Biochemist: The target is a DUF1652 domain-containing protein from Pseudomonas, possibly just one domain of it: MYSKPDIQRILETAFLPSKCECVVSGNDSFSVKLINPASGDIELYVAAISWSELSTSRSIAKLVLSLKEQRDLMGKMELSMKRLG

The starting binder is a nanobody, numbered sequentially along its chain: QVQLQESGGGLVQAGGSLRLSCAASGRDVKIPAFGWFRQAPGKEREFVAAIGRSEDVTKYVDSVKGRFTISRDNSKNTVYLEMNSLKPEDTAVYYCGAIEENKRPGGGRHLKYYWGQGTQVTVSS

Predicted complex (target, then binder):
Amino acid sequence: MYSKPDIQRILETAFLPSKCECVVSGNDSFSVKLINPASGDIELYVAAISWSELSTSRSIAKLVLSLKEQRDLMGKMELSMKRLG
Amino acid sequence: QVQLQESGGGLVQAGGSLRLSCAASGRDVKIPAFGWFRQAPGKEREFVAAIGRSEDVTKYVDSVKGRFTISRDNSKNTVYLEMNSLKPEDTAVYYCGAIEENKRPGGGRHLKYYWGQGTQVTVSS
């Protein structure tokens, strides 16, 4: 089982070079903000993630992969506007 | 094929509000991401906001943070942009965008990009 500080450390290192800010947002939830370190732009914001859903290394890995996928999709959408046909 | 139809644009005074809608129609497909973009006269199209598979995953351009809210209704395959505290510099044609995802038989994923025709938003001083 991972402590909340351990989960935060894992998340904050999983997205480098992007900055990951984890902020407690309720009794048992937190939010994640991924930030481009060069521009300061927010790459992704995720509200209301439940600590209780992150009880195993597998569940933490799934969250990380999901957020990376969603960041990638949003980036691709942004780029595709230049290729609007 | 996915078709996107924007609605909700119009003329509003500065400080006012508008709510844009964009409905995705077509076959039963997966849309992991919607976005809103805008283009003012003489300028390049710029990103406004995007939303992921759930309402909890969002991204906004800095100039609209705190004023605009993106949301989606997955049962209707519809994305919304609630625009508050509108400024004349928000005047633009607003375009809805969507990504369709299909899994390939051999693994990986196949992405297609769709764009609406646009809806005019005009904010007068």

Structural biologist: Every structure and outcome here comes from computation, and none is an experimental measurement.

Biochemist: What happens with valine in place of Ile99, in the binder's CDR3?

Structural biologist: Computed binding goes up. Isoleucine rests against the target's helical Leu73 and Met77, while the shorter valine keeps only Met77. The binder's Tyr113 now reaches Met77 too, though its Phe37 and Trp115 lose some contact. Trimming may let the neighbors settle better. This candidate becomes the incumbent.

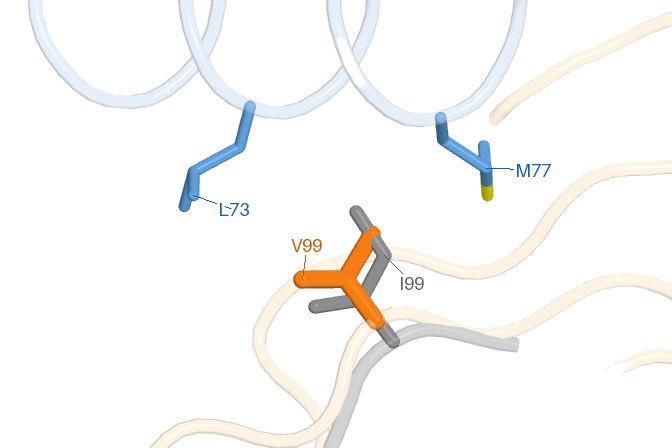
Valine in place of Ile99 near the target's Leu73 and Met77, with the old side chain gray, the new one orange and target residues blue. The close-ups each come from a single predicted structure, whose polar contacts are dashed; a bond that most other predictions lack is treated as absent in the text.

Biochemist: And arginine in place of Glu101, also in CDR3?

Structural biologist: That is expected to reduce affinity sharply. The glutamate sits near the target's Glu69, so reversing its charge looks attractive, yet no reliable binding arrangement emerges. The contacts don't explain why, and the incumbent stays.

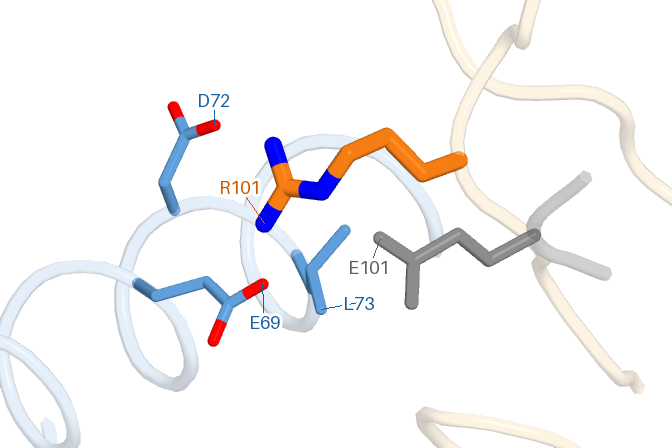
Arginine in place of Glu101, laid onto the earlier design's pose beside the target's Glu69, Asp72 and Leu73.

Biochemist: How does methionine in place of Gly97 fare, at the base of CDR3?

Structural biologist: Computed binding falls steeply. The glycine only grazes the target's Met77 and Met81, and with methionine the complex cannot be placed with confidence. There may be too little room for a long side chain, so glycine stays.

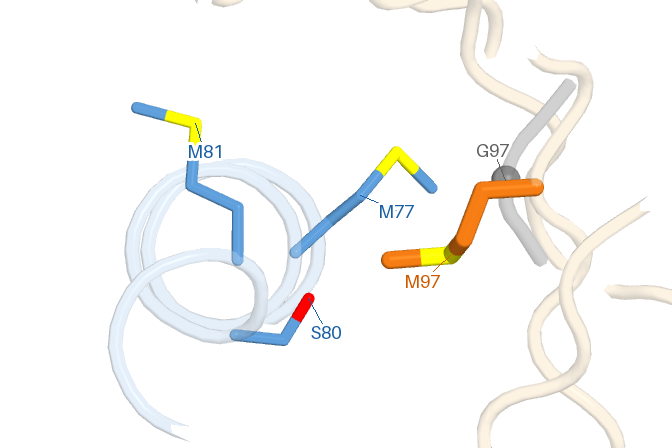
Methionine in place of Gly97, with the target's Met77, Ser80 and Met81.

Biochemist: Suppose methionine in place of Gly97 comes with methionine in place of Phe34, in CDR1.

Structural biologist: The pair is expected to reduce affinity, though less severely, and is dropped. The binder's Met97 now lies against the target's Met77, which position 34 still only brushes. But the binder's Tyr113 loses Met77, and its Arg109 loses a salt bridge to the target's Glu69. A more flexible residue at 34 may partly accommodate the added bulk.

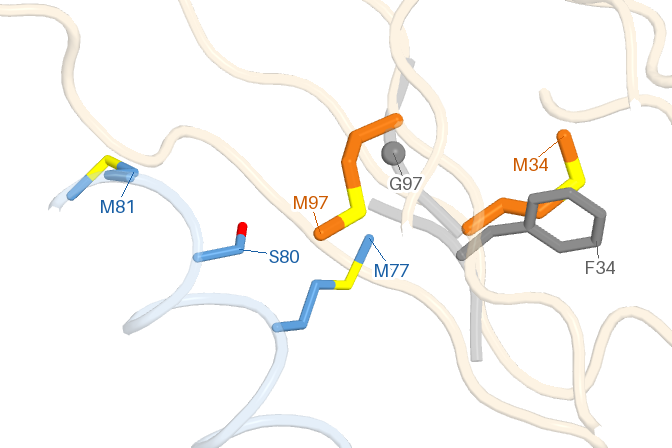
Methionines in place of Gly97 and Phe34, with the target's Met77, Ser80 and Met81.

Biochemist: What about lysine in place of Phe34?

Structural biologist: Computed binding hardly moves. Either side chain just skims the target's Met77. The binder's Phe37 regains Met77, and its Arg109 trades a salt bridge with the target's Glu69 for one with Asp72. Position 34 seems too peripheral for the charge to matter, and the incumbent holds.

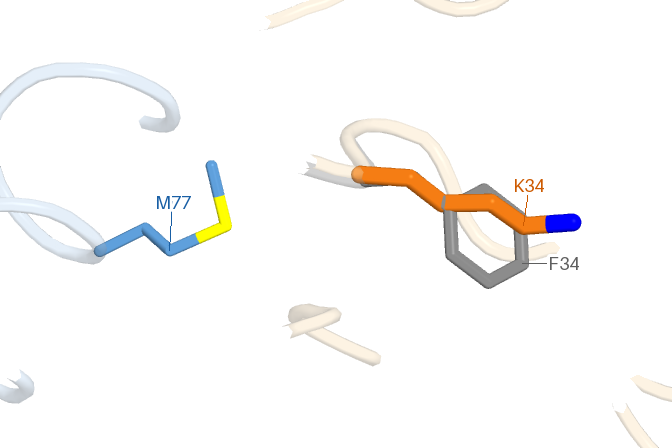
Lysine in place of Phe34, with the target's Met77.

Biochemist: Next door in CDR1, what does valine in place of Ala33 do?

Structural biologist: It is expected to enhance affinity greatly. Alanine scarcely reaches the target's Leu73 and Met77, whereas valine nestles against both and against Met74. The binder's Phe37 also picks up Met77. The branched side chain probably fills a gap over this greasy helical surface, shielding it from water. This is the new incumbent.

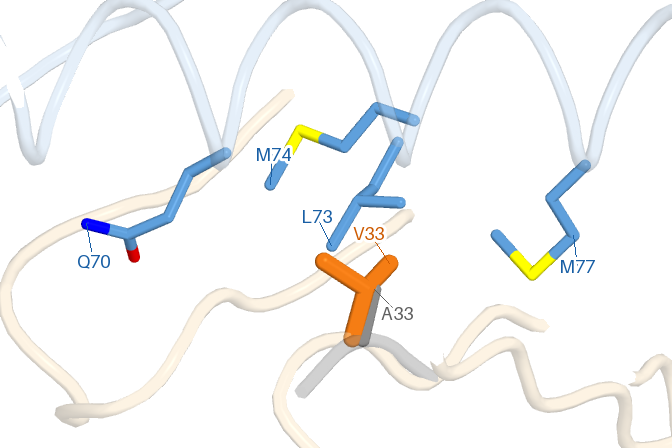
Valine in place of Ala33, with the target's Gln70, Leu73, Met74 and Met77.

Biochemist: Take tyrosine in place of Phe34, together with asparagine in place of Asp56 in CDR2.

Structural biologist: Computed binding goes up, and both swaps are carried forward. Tyrosine stays at the fringe of the target's Met77. Asparagine keeps the main-chain hydrogen bond with Ala47, on a target strand, while adding close contact and a further hydrogen bond to that residue's backbone. An amide can donate a hydrogen bond where a carboxylate cannot, which may help, but neither swap can be credited alone.

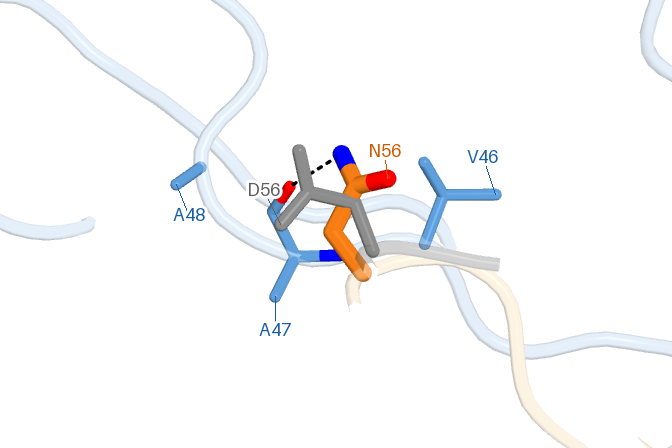
Asparagine in place of Asp56, with the target's Val46, Ala47 and Ala48.

Biochemist: What comes of methionine in place of Gly35, in CDR1?

Structural biologist: Predicted affinity is essentially unchanged. Glycine is only marginally in touch with the target's Met77, while methionine lies against Met77 and Glu78. However, the binder's Phe37 loses those same partners. Despite new contacts for its Arg45 and Leu111, this looks like one side chain displacing another, and the incumbent remains.

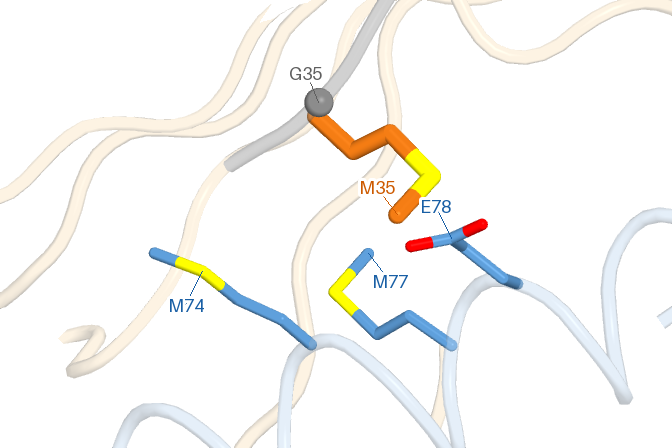
Methionine in place of Gly35, with the target's Met74, Met77 and Glu78.

Biochemist: And alanine in place of Val57, in CDR2?

Structural biologist: Down goes computed binding. Valine fits between the target's Leu44 and Val46 on the strand and Gln70 on the helix, and alanine only brushes them. The binder's Asn56 also loses its packing against the target's Ala47. A lone methyl group probably leaves this junction underfilled, so valine is kept.

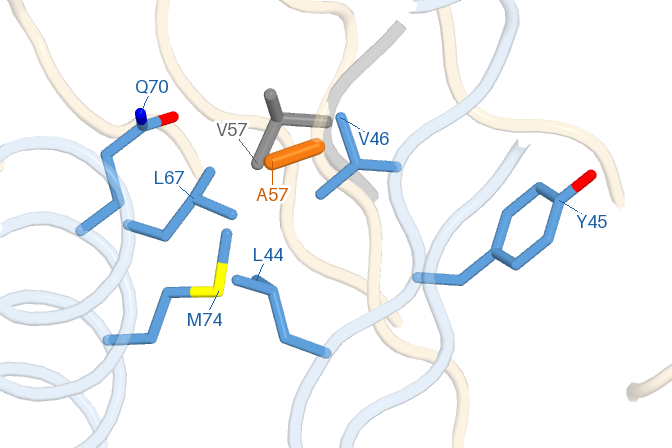
Alanine in place of Val57, with the target's Leu44, Tyr45, Val46 and Gln70.

Biochemist: How about tyrosine in place of Lys59 in CDR2, plus aspartate in place of Tyr113 in CDR3?

Structural biologist: Together they are expected to reduce affinity drastically, and no dependable pose is found. The lysine lies along the target's Glu43 and Met74 and forms a salt bridge with Glu78. The original tyrosine covers the target's Lys76, Met77 and Ser80. Losing the charge pair, the aromatic cover or both could be responsible. Neither swap is kept.

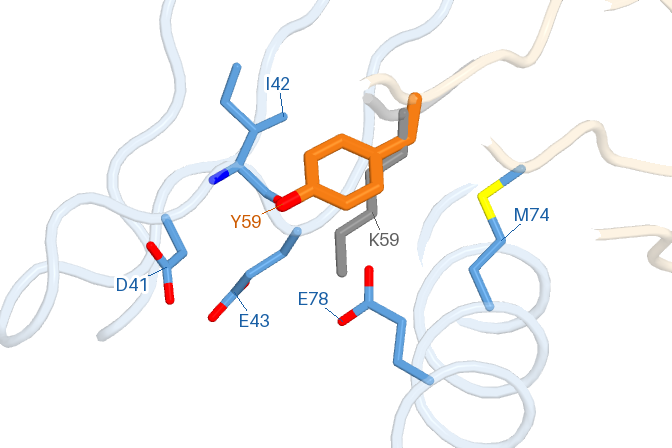
Tyrosine in place of Lys59, with the target's Glu43, Met74 and Glu78.

Biochemist: What does asparagine in place of Gly52 do in CDR2?

Structural biologist: It brings a large drop in computed binding. Glycine sits just within reach of the target's Gln70 and Met74, and with asparagine the docking becomes uncertain. The loop may need glycine's small size or its backbone freedom. The incumbent stands.

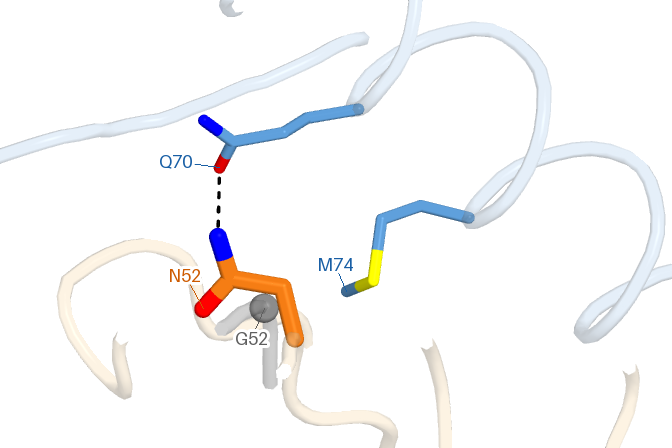
Asparagine in place of Gly52, with the target's Gln70 and Met74.

Biochemist: Now combine methionine in place of Gly35 with threonine in place of Glu100, in CDR3.

Structural biologist: Expected affinity stays about level, so both are left behind. Methionine again takes the target's Met77 and Glu78 from the binder's Phe37, which now meets the target's Leu84, as does the binder's Arg45. Neither glutamate nor threonine at 100 makes lasting contact with the target. Contacts seem to be redistributed with no net benefit.

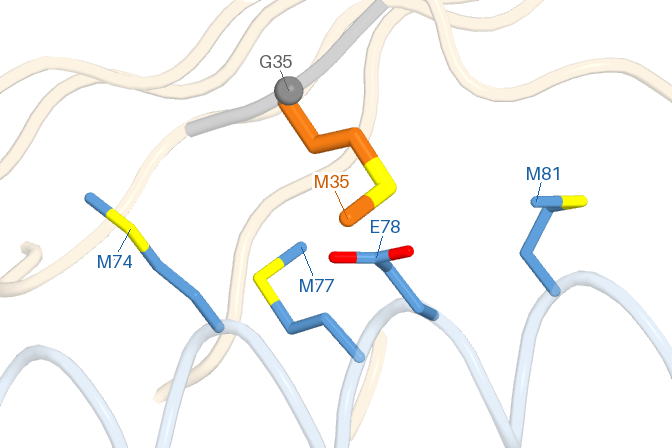
Methionine in place of Gly35, with the target's Met74, Met77, Glu78 and Met81.

Biochemist: And tryptophan in place of Tyr113?

Structural biologist: Computed binding goes down a long way. Tryptophan meets the same target residues, Lys76, Met77 and Ser80, but the binder's Trp115 loses Met77 and Ser80, and its Phe37 loses Glu78. A new hydrogen bond from the binder's Lys59 to the backbone of the target's Ile42 evidently doesn't compensate. The larger ring may push its neighbors off the helix, so tyrosine stays.

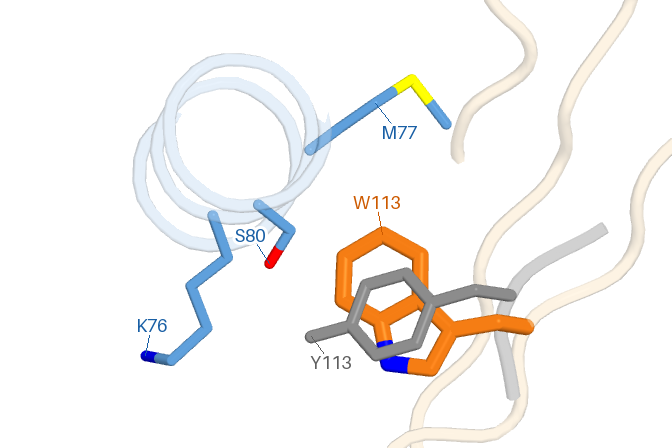
Tryptophan in place of Tyr113, with the target's Lys76, Met77 and Ser80.

Biochemist: What about methionine in place of Lys59?

Structural biologist: A heavy loss of affinity is predicted, with no trustworthy pose. Methionine resembles lysine's long hydrocarbon stem but cannot form its salt bridge with the target's Glu78. That suggests the positive charge matters, which also fits the candidate with tyrosine here. The incumbent keeps its lysine.

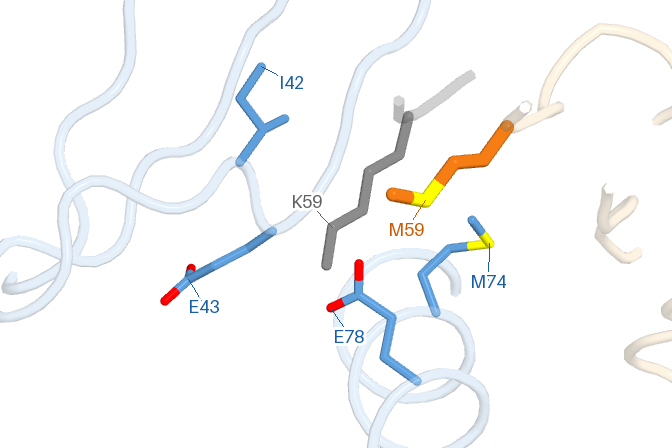
Methionine in place of Lys59, with the target's Ile42, Glu43, Met74 and Glu78.

Biochemist: How does glutamine in place of Asn56 compare?

Structural biologist: Computed binding is much the same. The longer amide preserves the hydrogen bonds to the target's Ala47 and reaches the backbone of Ala48, but no longer sits snugly against Ala47. The gain and loss may cancel, and asparagine is retained.

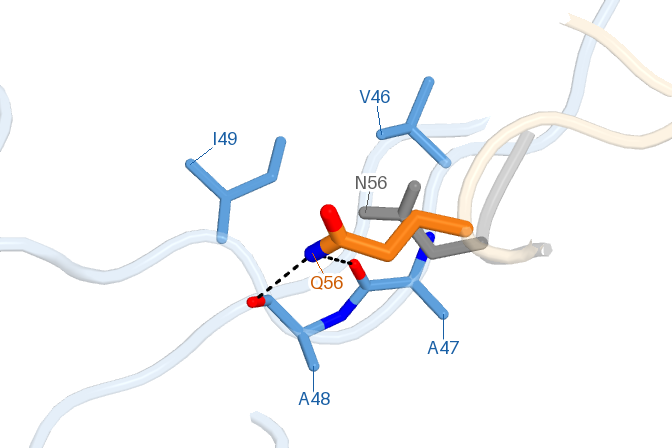
Glutamine in place of Asn56, with the target's Val46, Ala47 and Ala48.

Biochemist: Consider serine in place of Arg53 in CDR2, with glutamate in place of Leu111 in CDR3.

Structural biologist: This candidate is expected to reduce affinity and is set aside. Serine keeps the backbone hydrogen bond to the target's Gln70, but gives up arginine's packing there and its salt bridge with Glu69. Glutamate lies against the target's Lys76, as leucine does, and adds a salt bridge to it. The new charge pair may not repay the old one, though the swaps can't be separated.

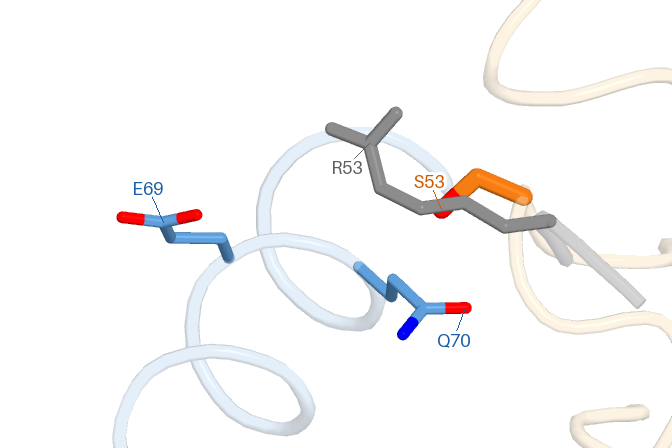
Serine in place of Arg53, with the target's Glu69 and Gln70.

Biochemist: And leucine in place of Arg53, with histidine in place of Gly97?

Structural biologist: Computed binding drops markedly, so neither is kept. Leucine maintains contact with the target's Gln70 but cannot pair with Glu69. Histidine presses against the target's Met77 and hydrogen bonds to Ser80, while the binder's Phe37, Val99 and Tyr113 lose hold of the target's Glu78, Leu73 and Met77 respectively. Lost charge and crowding could both contribute.

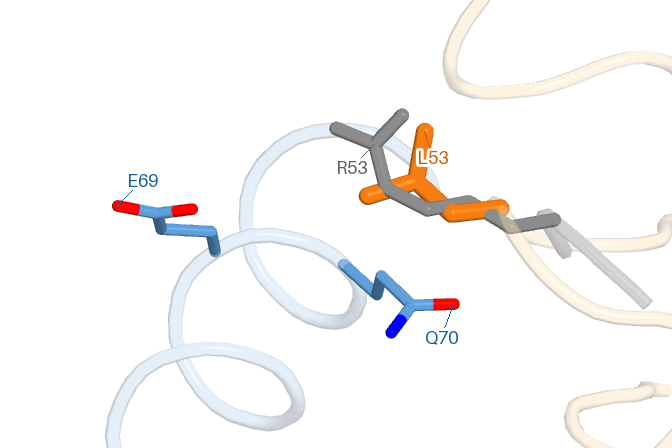
Leucine in place of Arg53, with the target's Glu69 and Gln70.

Biochemist: Which design comes out best overall?

Structural biologist: The one carrying Val33, Tyr34, Asn56 and Val99, which has a confidently modelled interface and is expected to bind far more strongly than the start: QVQLQESGGGLVQAGGSLRLSCAASGRDVKIPVYGWFRQAPGKEREFVAAIGRSENVTKYVDSVKGRFTISRDNSKNTVYLEMNSLKPEDTAVYYCGAVEENKRPGGGRHLKYYWGQGTQVTVSS

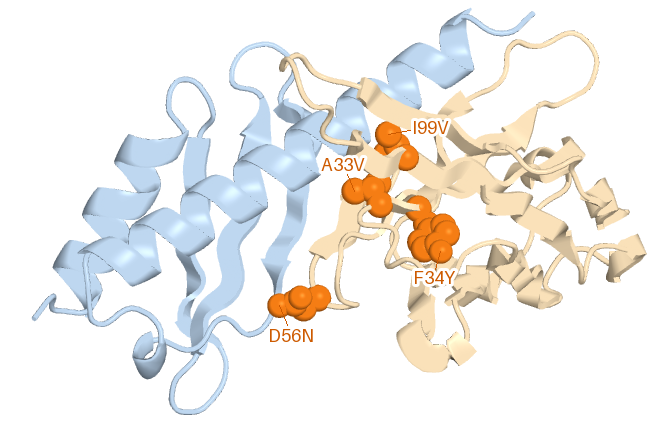
The whole final complex, with the target pale blue, the binder pale orange and side chains that differ from the start as orange spheres.

Biochemist: So what does this target want from a binder?

Structural biologist: The predictions favor closely fitted hydrophobic cover for the target's Leu73, Met74, Met77 and Met81. On the binder, that means compact valines at 33 and 99, surrounded by Phe37, Tyr113 and Trp115. Along the target's strand, they favor main-chain hydrogen bonds from binder positions 56 and 58 to Ala47 and Tyr45, with either amide serving at 56 and valine filling the junction at 57. They also favor a positive Lys59 facing the target's Glu78 and, less certainly, Arg53 facing its Glu69.

Binder positions 34 and 35 appear more tolerant. The predictions argue against replacing the binder's Gly52 or Gly97 with something larger, shrinking Val57, enlarging Tyr113, removing the charge of Lys59 or putting arginine at 101. Added bulk is favored where it appears to fill a gap without dislodging the neighbors.